Interviewer: The target is a ribbon-helix-helix domain-containing protein from Azospirillum thermophilum.

Target sequence: MARTSGGKEGPLLVCRNVKVSGRRTSLRMEPYIWESLKEICEREGMTLNEICTQIDQRKGEANLTASIRVFIVSYYRTAIGVRGFSENGPSSILRKAMDDAVPLDD

Starting minibinder sequence: SALEARIEEVERIIRILRRLLKGLEQEEDADEDEEDEDEEEARRERRFLIRMIRDVLREGEARYRRLKALANQ

Folding the sequences together gives this model.
Amino acid sequence: MARTSGGKEGPLLVCRNVKVSGRRTSLRMEPYIWESLKEICEREGMTLNEICTQIDQRKGEANLTASIRVFIVSYYRTAIGVRGFSENGPSSILRKAMDDAVPLDD
Amino acid sequence: SALEARIEEVERIIRILRRLLKGLEQEEDADEDEEDEDEEEARRERRFLIRMIRDVLREGEARYRRLKALANQ
Repeated sequence: MARTSGGKEGPLLVCRNVKVSGRRTSLRMEPYIWESLKEICEREGMTLNEICTQIDQRKGEANLTASIRVFIVSYYRTAIGVRGFSENGPSSILRKAMDDAVPLDD
Repeated sequence: SALEARIEEVERIIRILRRLLKGLEQEEDADEDEEDEDEEEARRERRFLIRMIRDVLREGEARYRRLKALANQ
């Protein structure tokens, strides 16, 4: 039987190029972060570049990767709180999550 | 039904957050010997995120239980 068990793997960062605010940027983040970000893009009908640009514009002086992680959690917190899907729609969730994301540092 | 769809959505989000939390907790264990100020700030940011996710999970699990109770009425 040739089954590979997922042994202990250290945290692997996946590097992807994105265009943020018109500039190409290389981001290194965990696979679960990329998966969550992809799902949010699908829910909102937006590209990865568009979402990262909005986060970058709101993060102030905070690190972009750290800001993306906070945004993802804020997004799902907002989605949990929404009472109905049709009343608010996906873009309403995105806007509130962006506004509610707390900058980690100034 | 709308209620059942909402329950499924909340459950899905909880699963996503649990997976994210597990990954972050594994990274926290790996960083114990770091002394650089930039590395220490990254550790603080990770701990903040872990705490935030735990809070959101507590809220989501409570909401899941309430929605399930409503479905049984």

Designer: All structures and binding effects here are computed predictions, not experimental measurements.

Interviewer: How does L17F/R63N, one substitution in each binder helix, compare with the starting reference?

Designer: It ranks far worse and is dropped. L17 rests against target Y76, and phenylalanine also reaches target V73. N63 keeps the arginine's hydrogen bond to the backbone of target I80 but loses its nonpolar contact there. Crowding at 17 or the shorter side chain at 63 could be responsible.

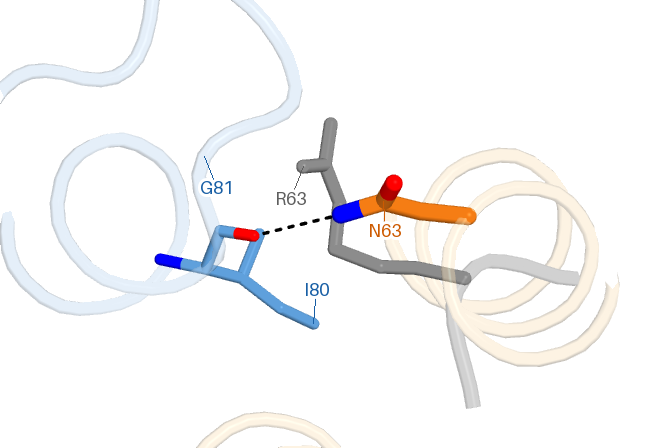
Binder R63N near target I80 and G81, with the old side chain gray, the new one orange and target residues blue. Here and below, any dashes link polar atoms that lie close in one sampled model; a bond that most other predictions lack is treated as absent in the text.

Interviewer: What about E9D in helix 1 with M52F in helix 2?

Designer: The ranking is about level, so the reference stays. Aspartate, though shorter, preserves the salt bridge to target R43. M52 touches target V70, V73 and S74, whereas phenylalanine touches V73 and R77, apparently an even trade.

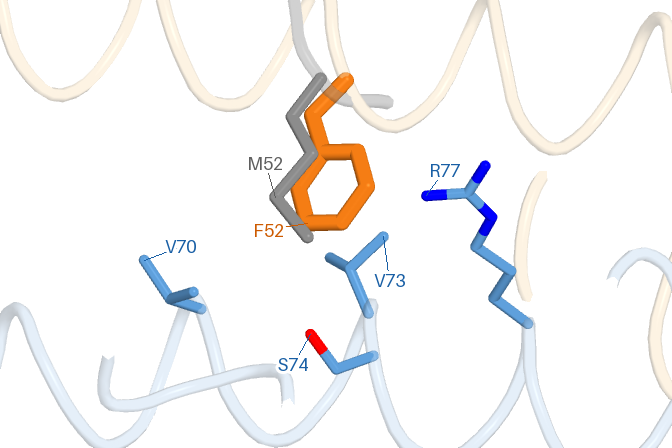
Binder M52F with target V70, V73, S74 and R77.

Interviewer: And two alanines, L17A/I53A?

Designer: That is predicted to diminish binding sharply. Position 17 loses target Y76, position 53 now only grazes target V73, and binder M52 lets go of target V70 and S74. Trimming both side chains probably leaves the hydrophobic center underfilled.

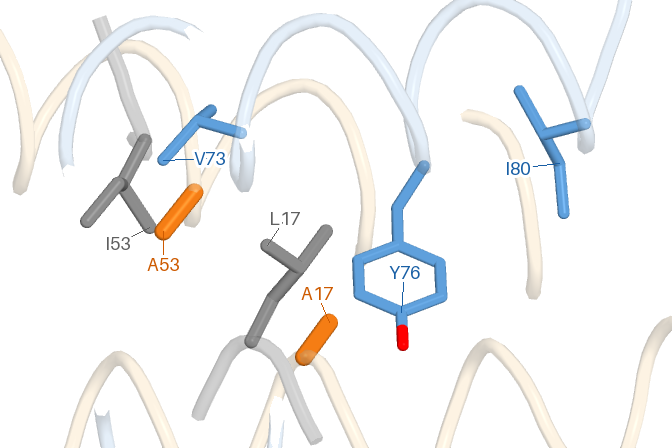
Binder I53A and L17A with target V73, Y76 and I80.

Interviewer: How does R6A/F48Y fare?

Designer: It is roughly equal by the score, and the reference stands. R6 hydrogen-bonds to the backbone of target A79, I80 and V82, while alanine merely brushes R83. In helix 2, Y48 gives up target L104 for a faint touch on V70. Those original contacts seem dispensable.

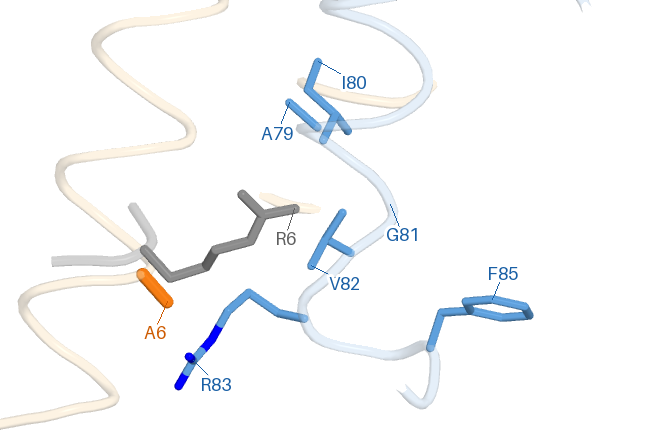
Binder R6A beside target A79, I80, V82 and R83.

Interviewer: What happens with L17Y/L49T?

Designer: The design is far inferior by the score. No reliable bound arrangement emerges, so I cannot describe new contacts. In the reference, L17 meets target Y76, and L49, in helix 2, meets target R69, V70 and V73. Hydroxyl groups may suit these largely nonpolar spots poorly, as may the changes in size.

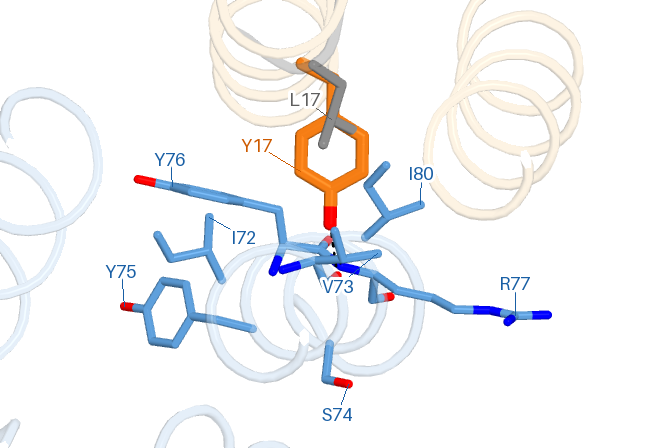
Binder L17Y with target V73, Y76 and I80.

Interviewer: And A5Q/I16T, both in helix 1?

Designer: Predicted binding is essentially unchanged, so neither is kept. Position 5 has no consistent target contact either way. T16 leans on target Y76 as isoleucine does, suggesting that a smaller, more polar branched side chain suffices there.

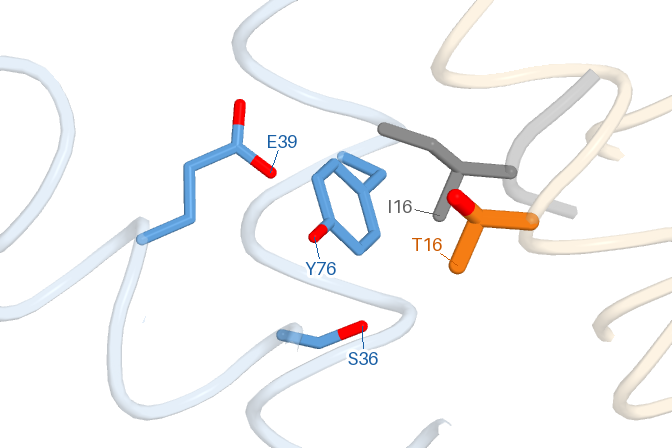
Binder I16T with target S36, E39 and Y76.

Interviewer: What does L24Y in helix 1 do, together with E34A in the loop?

Designer: This design ranks better and becomes the reference. L24 has no lasting contact, but tyrosine lies against target E30, Y32 and I33 and hydrogen-bonds to R69. Position 34 stays out of the interface. The ring's added reach is a plausible explanation, though the two substitutions are not tested separately.

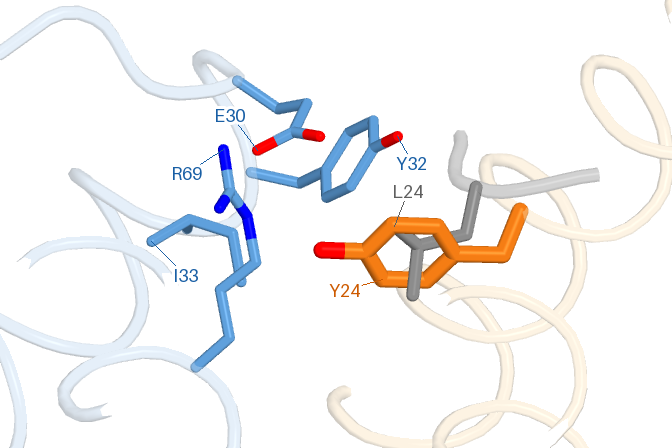
Binder L24Y with target E30, Y32, I33 and R69.

Interviewer: On that reference, how does E9Y/I13W do?

Designer: It ranks much worse. Y9 touches target R43 and A79 but forfeits the salt bridge. W13 spreads beyond isoleucine's partners, target Y76 and I80, to E39, R43, Y75 and A79, while binder R6 loses its backbone hydrogen bonds. The lost charge pair or the extra bulk may outweigh the wider contact.

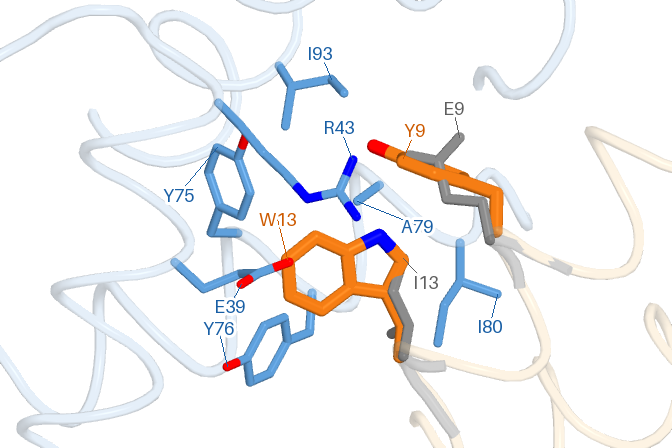
Binder I13W and E9Y with target E39, R43, Y75, Y76, A79 and I80.

Interviewer: What about R6K/L20N, again in helix 1?

Designer: It ranks about the same and is not adopted. Lysine makes none of the arginine's backbone hydrogen bonds. N20 retains leucine's contact with target Y32 and adds a hydrogen bond to S36, while binder Y24 loses its hydrogen bond to target R69. Gains may offset losses, or these bonds may matter little.

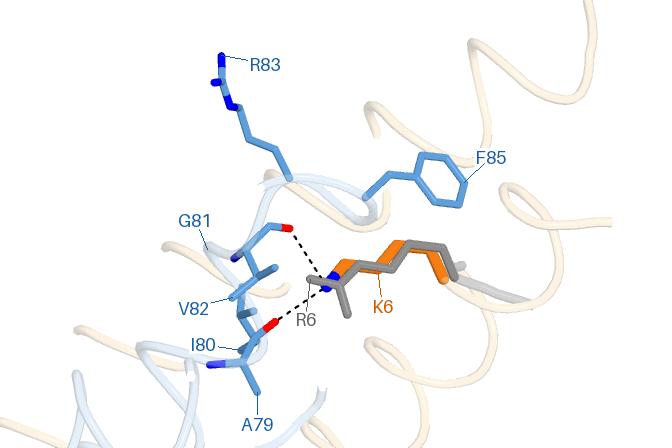
Binder R6K near target A79, I80 and V82.

Interviewer: And V56R/R63W, in helix 2?

Designer: The pair is predicted to diminish binding greatly. V56 sits against target R77; arginine also reaches V73, but brings a positive charge close to R77. W63 touches target I80 and V82, without the hydrogen bond to I80's backbone. Repulsion or the missing bond could contribute.

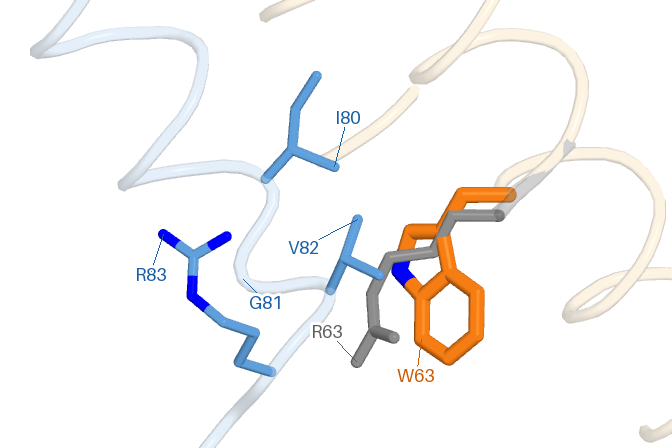
Binder R63W with target I80, V82 and R83.

Interviewer: How about A30Y in the loop with I53Y?

Designer: The score hardly moves, and the reference remains. Unlike alanine, Y30 reaches the target's K8, E9 and G10, hydrogen-bonding to the backbone of that E9. Y53 maintains the contact with target V73, so a larger side chain seems to fit. Binder Y24 loses its links to target E30 and R69, perhaps cancelling any benefit.

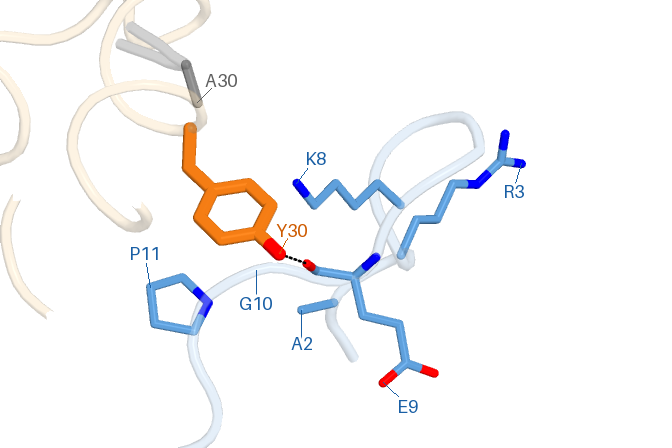
Binder A30Y with target K8, E9 and G10.

Interviewer: What do two leucines, I16L/F48L, give?

Designer: A near tie in rank, so neither carries forward. L16 keeps target Y76 and adds E39, while L48 keeps target L104 and adds D105. Nonpolar side chains brushing acidic residues presumably gain little.

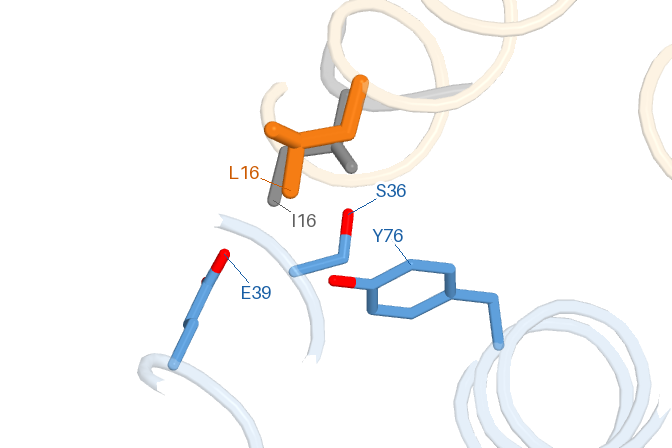
Binder I16L with target S36, E39 and Y76.

Interviewer: And E45W/I53V, in helix 2?

Designer: By the score, it is far inferior. Tryptophan extends the glutamate's contact with target L104 to A66 and V70, and V53 still touches target V73. Binder Y24 loses its links to target E30 and R69, but that also happens in designs that hold their rank. The contacts leave this drop unexplained.

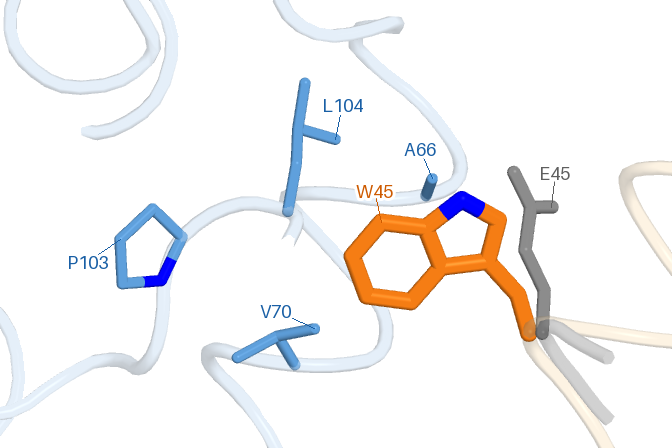
Binder E45W with target A66, V70 and L104.

Interviewer: What is the outcome for R6H/I53R?

Designer: It ranks far worse. Neither new residue holds a contact, so the hydrogen bonds from 6 and the packing of 53 against target V73 vanish, and the binder shifts. Since designs with alanine or lysine at 6 hold level, I suspect the charge introduced at nonpolar position 53.

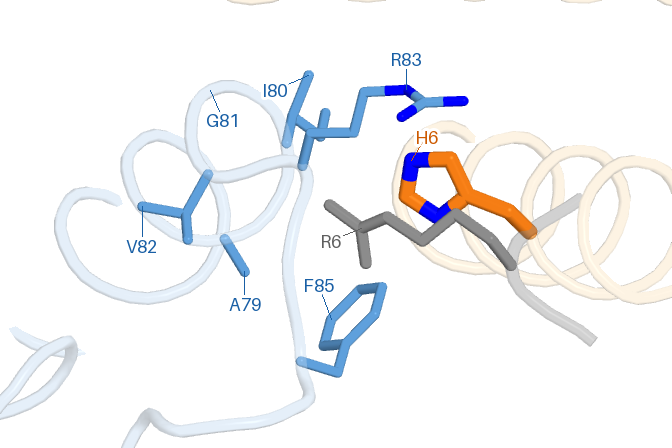
Binder R6H near target A79, I80 and V82.

Interviewer: And R6W/I13Q?

Designer: This is predicted to diminish binding. W6 trades the backbone hydrogen bonds for contact with target V82 and R83. Q13 keeps target Y76 and I80, adds A79 and hydrogen-bonds to I80's backbone. That bond may not repay burying a polar amide in a hydrophobic patch, although the tryptophan could also be responsible.

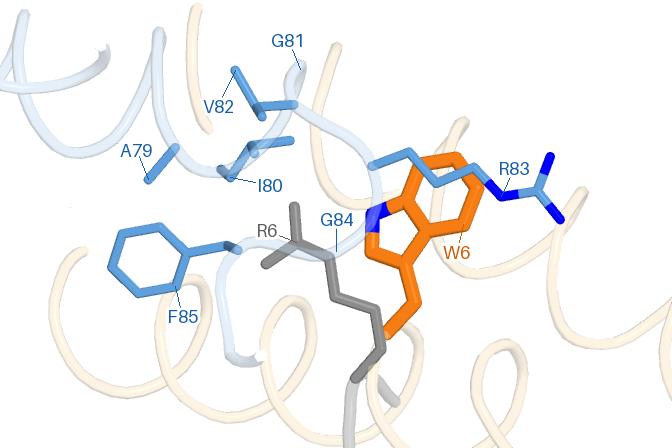
Binder R6W with target I80, V82 and R83.

Interviewer: What about A34G in the loop and R44E in helix 2?

Designer: Predicted binding stays about the same, as does the reference. Neither position consistently touches the target before or after, which probably explains why added flexibility and a reversed charge are tolerated.

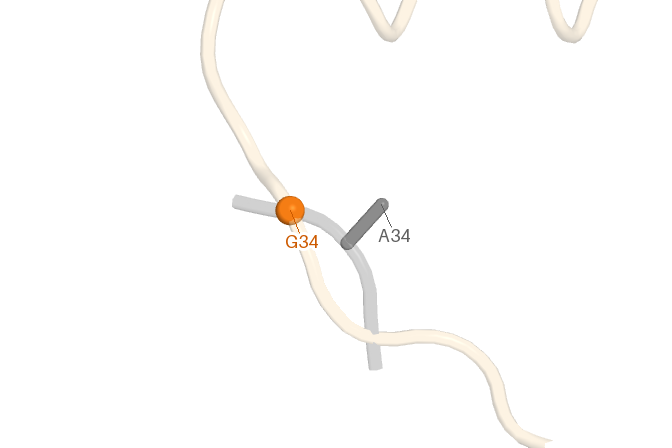
Binder A34G, with the old binder overlaid on the new pose and no target residue near enough to draw.

Interviewer: How does R6Y/L20A compare?

Designer: It is superior by the score and becomes the reference. Y6 retains one of the arginine's backbone hydrogen bonds, to target I80, and rests against V82 and R83. A20 still touches target Y32, and binder Y24 now hydrogen-bonds to Y32 instead of R69. Binder E45 and F48 gain target A66 and V70, respectively. Tyrosine's combination of packing and bonding may help, as may the room alanine frees.

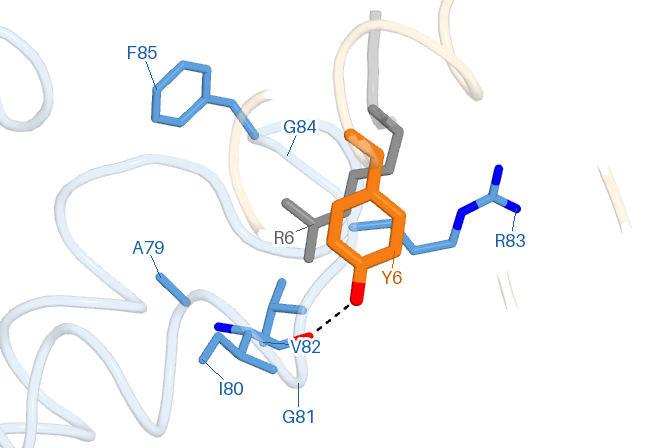
Binder R6Y with target I80, V82 and R83.

Interviewer: From there, what does Y6F/Y24M do?

Designer: It ranks much worse and is discarded. Lacking the hydroxyl, F6 loses the hydrogen bond to target I80 and moves from V82 and R83 to G84 and F85. M24 still touches target Y32, but loses the packing against E30 and the hydrogen bonds to both. Either tyrosine, or both, may be anchoring helix 1.

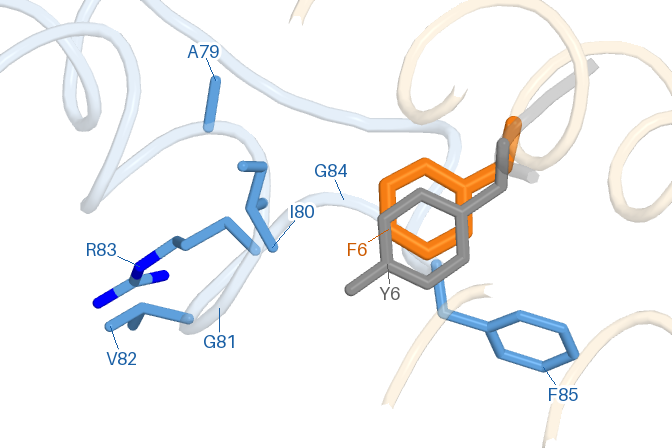
Binder Y6F with target I80, V82, R83, G84 and F85.

Interviewer: Which design comes out best overall?

Designer: The one carrying R6Y/L20A/L24Y/E34A, which ranks far better than the start and has a confidently predicted interface.

Final sequence: SALEAYIEEVERIIRILRRALKGYEQEEDADEDAEDEDEEEARRERRFLIRMIRDVLREGEARYRRLKALANQ

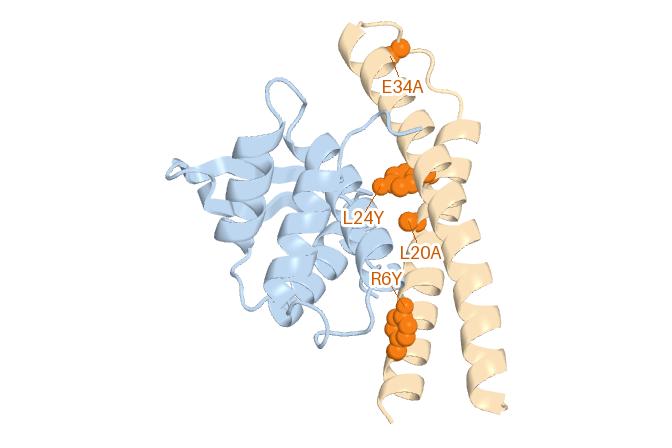
The final complex, with the target pale blue, the binder pale orange and side chains that differ from the start as orange spheres.

Interviewer: What does this target want from a binder?

Designer: The predictions favor a hydrophobic center: binder I13 and L17 against target Y76, with I13 also meeting I80, and binder L49, M52, I53 and V56 along target V70, V73 and R77. Leucine is the safest choice at 17, while 52 and 53 appear to accept aromatic rings.

Around that center, they favor tyrosines that both pack and hydrogen-bond, at 6 by target I80 to R83 and at 24 by target E30 and Y32, with a small residue acceptable at 20. The best design also keeps acidic side chains at 9 and 59, paired with target R43 and R77, and arginine at 63 against target I80. Binder positions 5, 16, 34, 44 and 48 seem forgiving.

The predictions disfavor shrinking 53 or charging it, putting glutamine or tryptophan at 13, placing a positive charge beside target R77, and adding bulk merely to touch more residues. Because the substitutions all come in pairs, these preferences for individual positions remain inferences.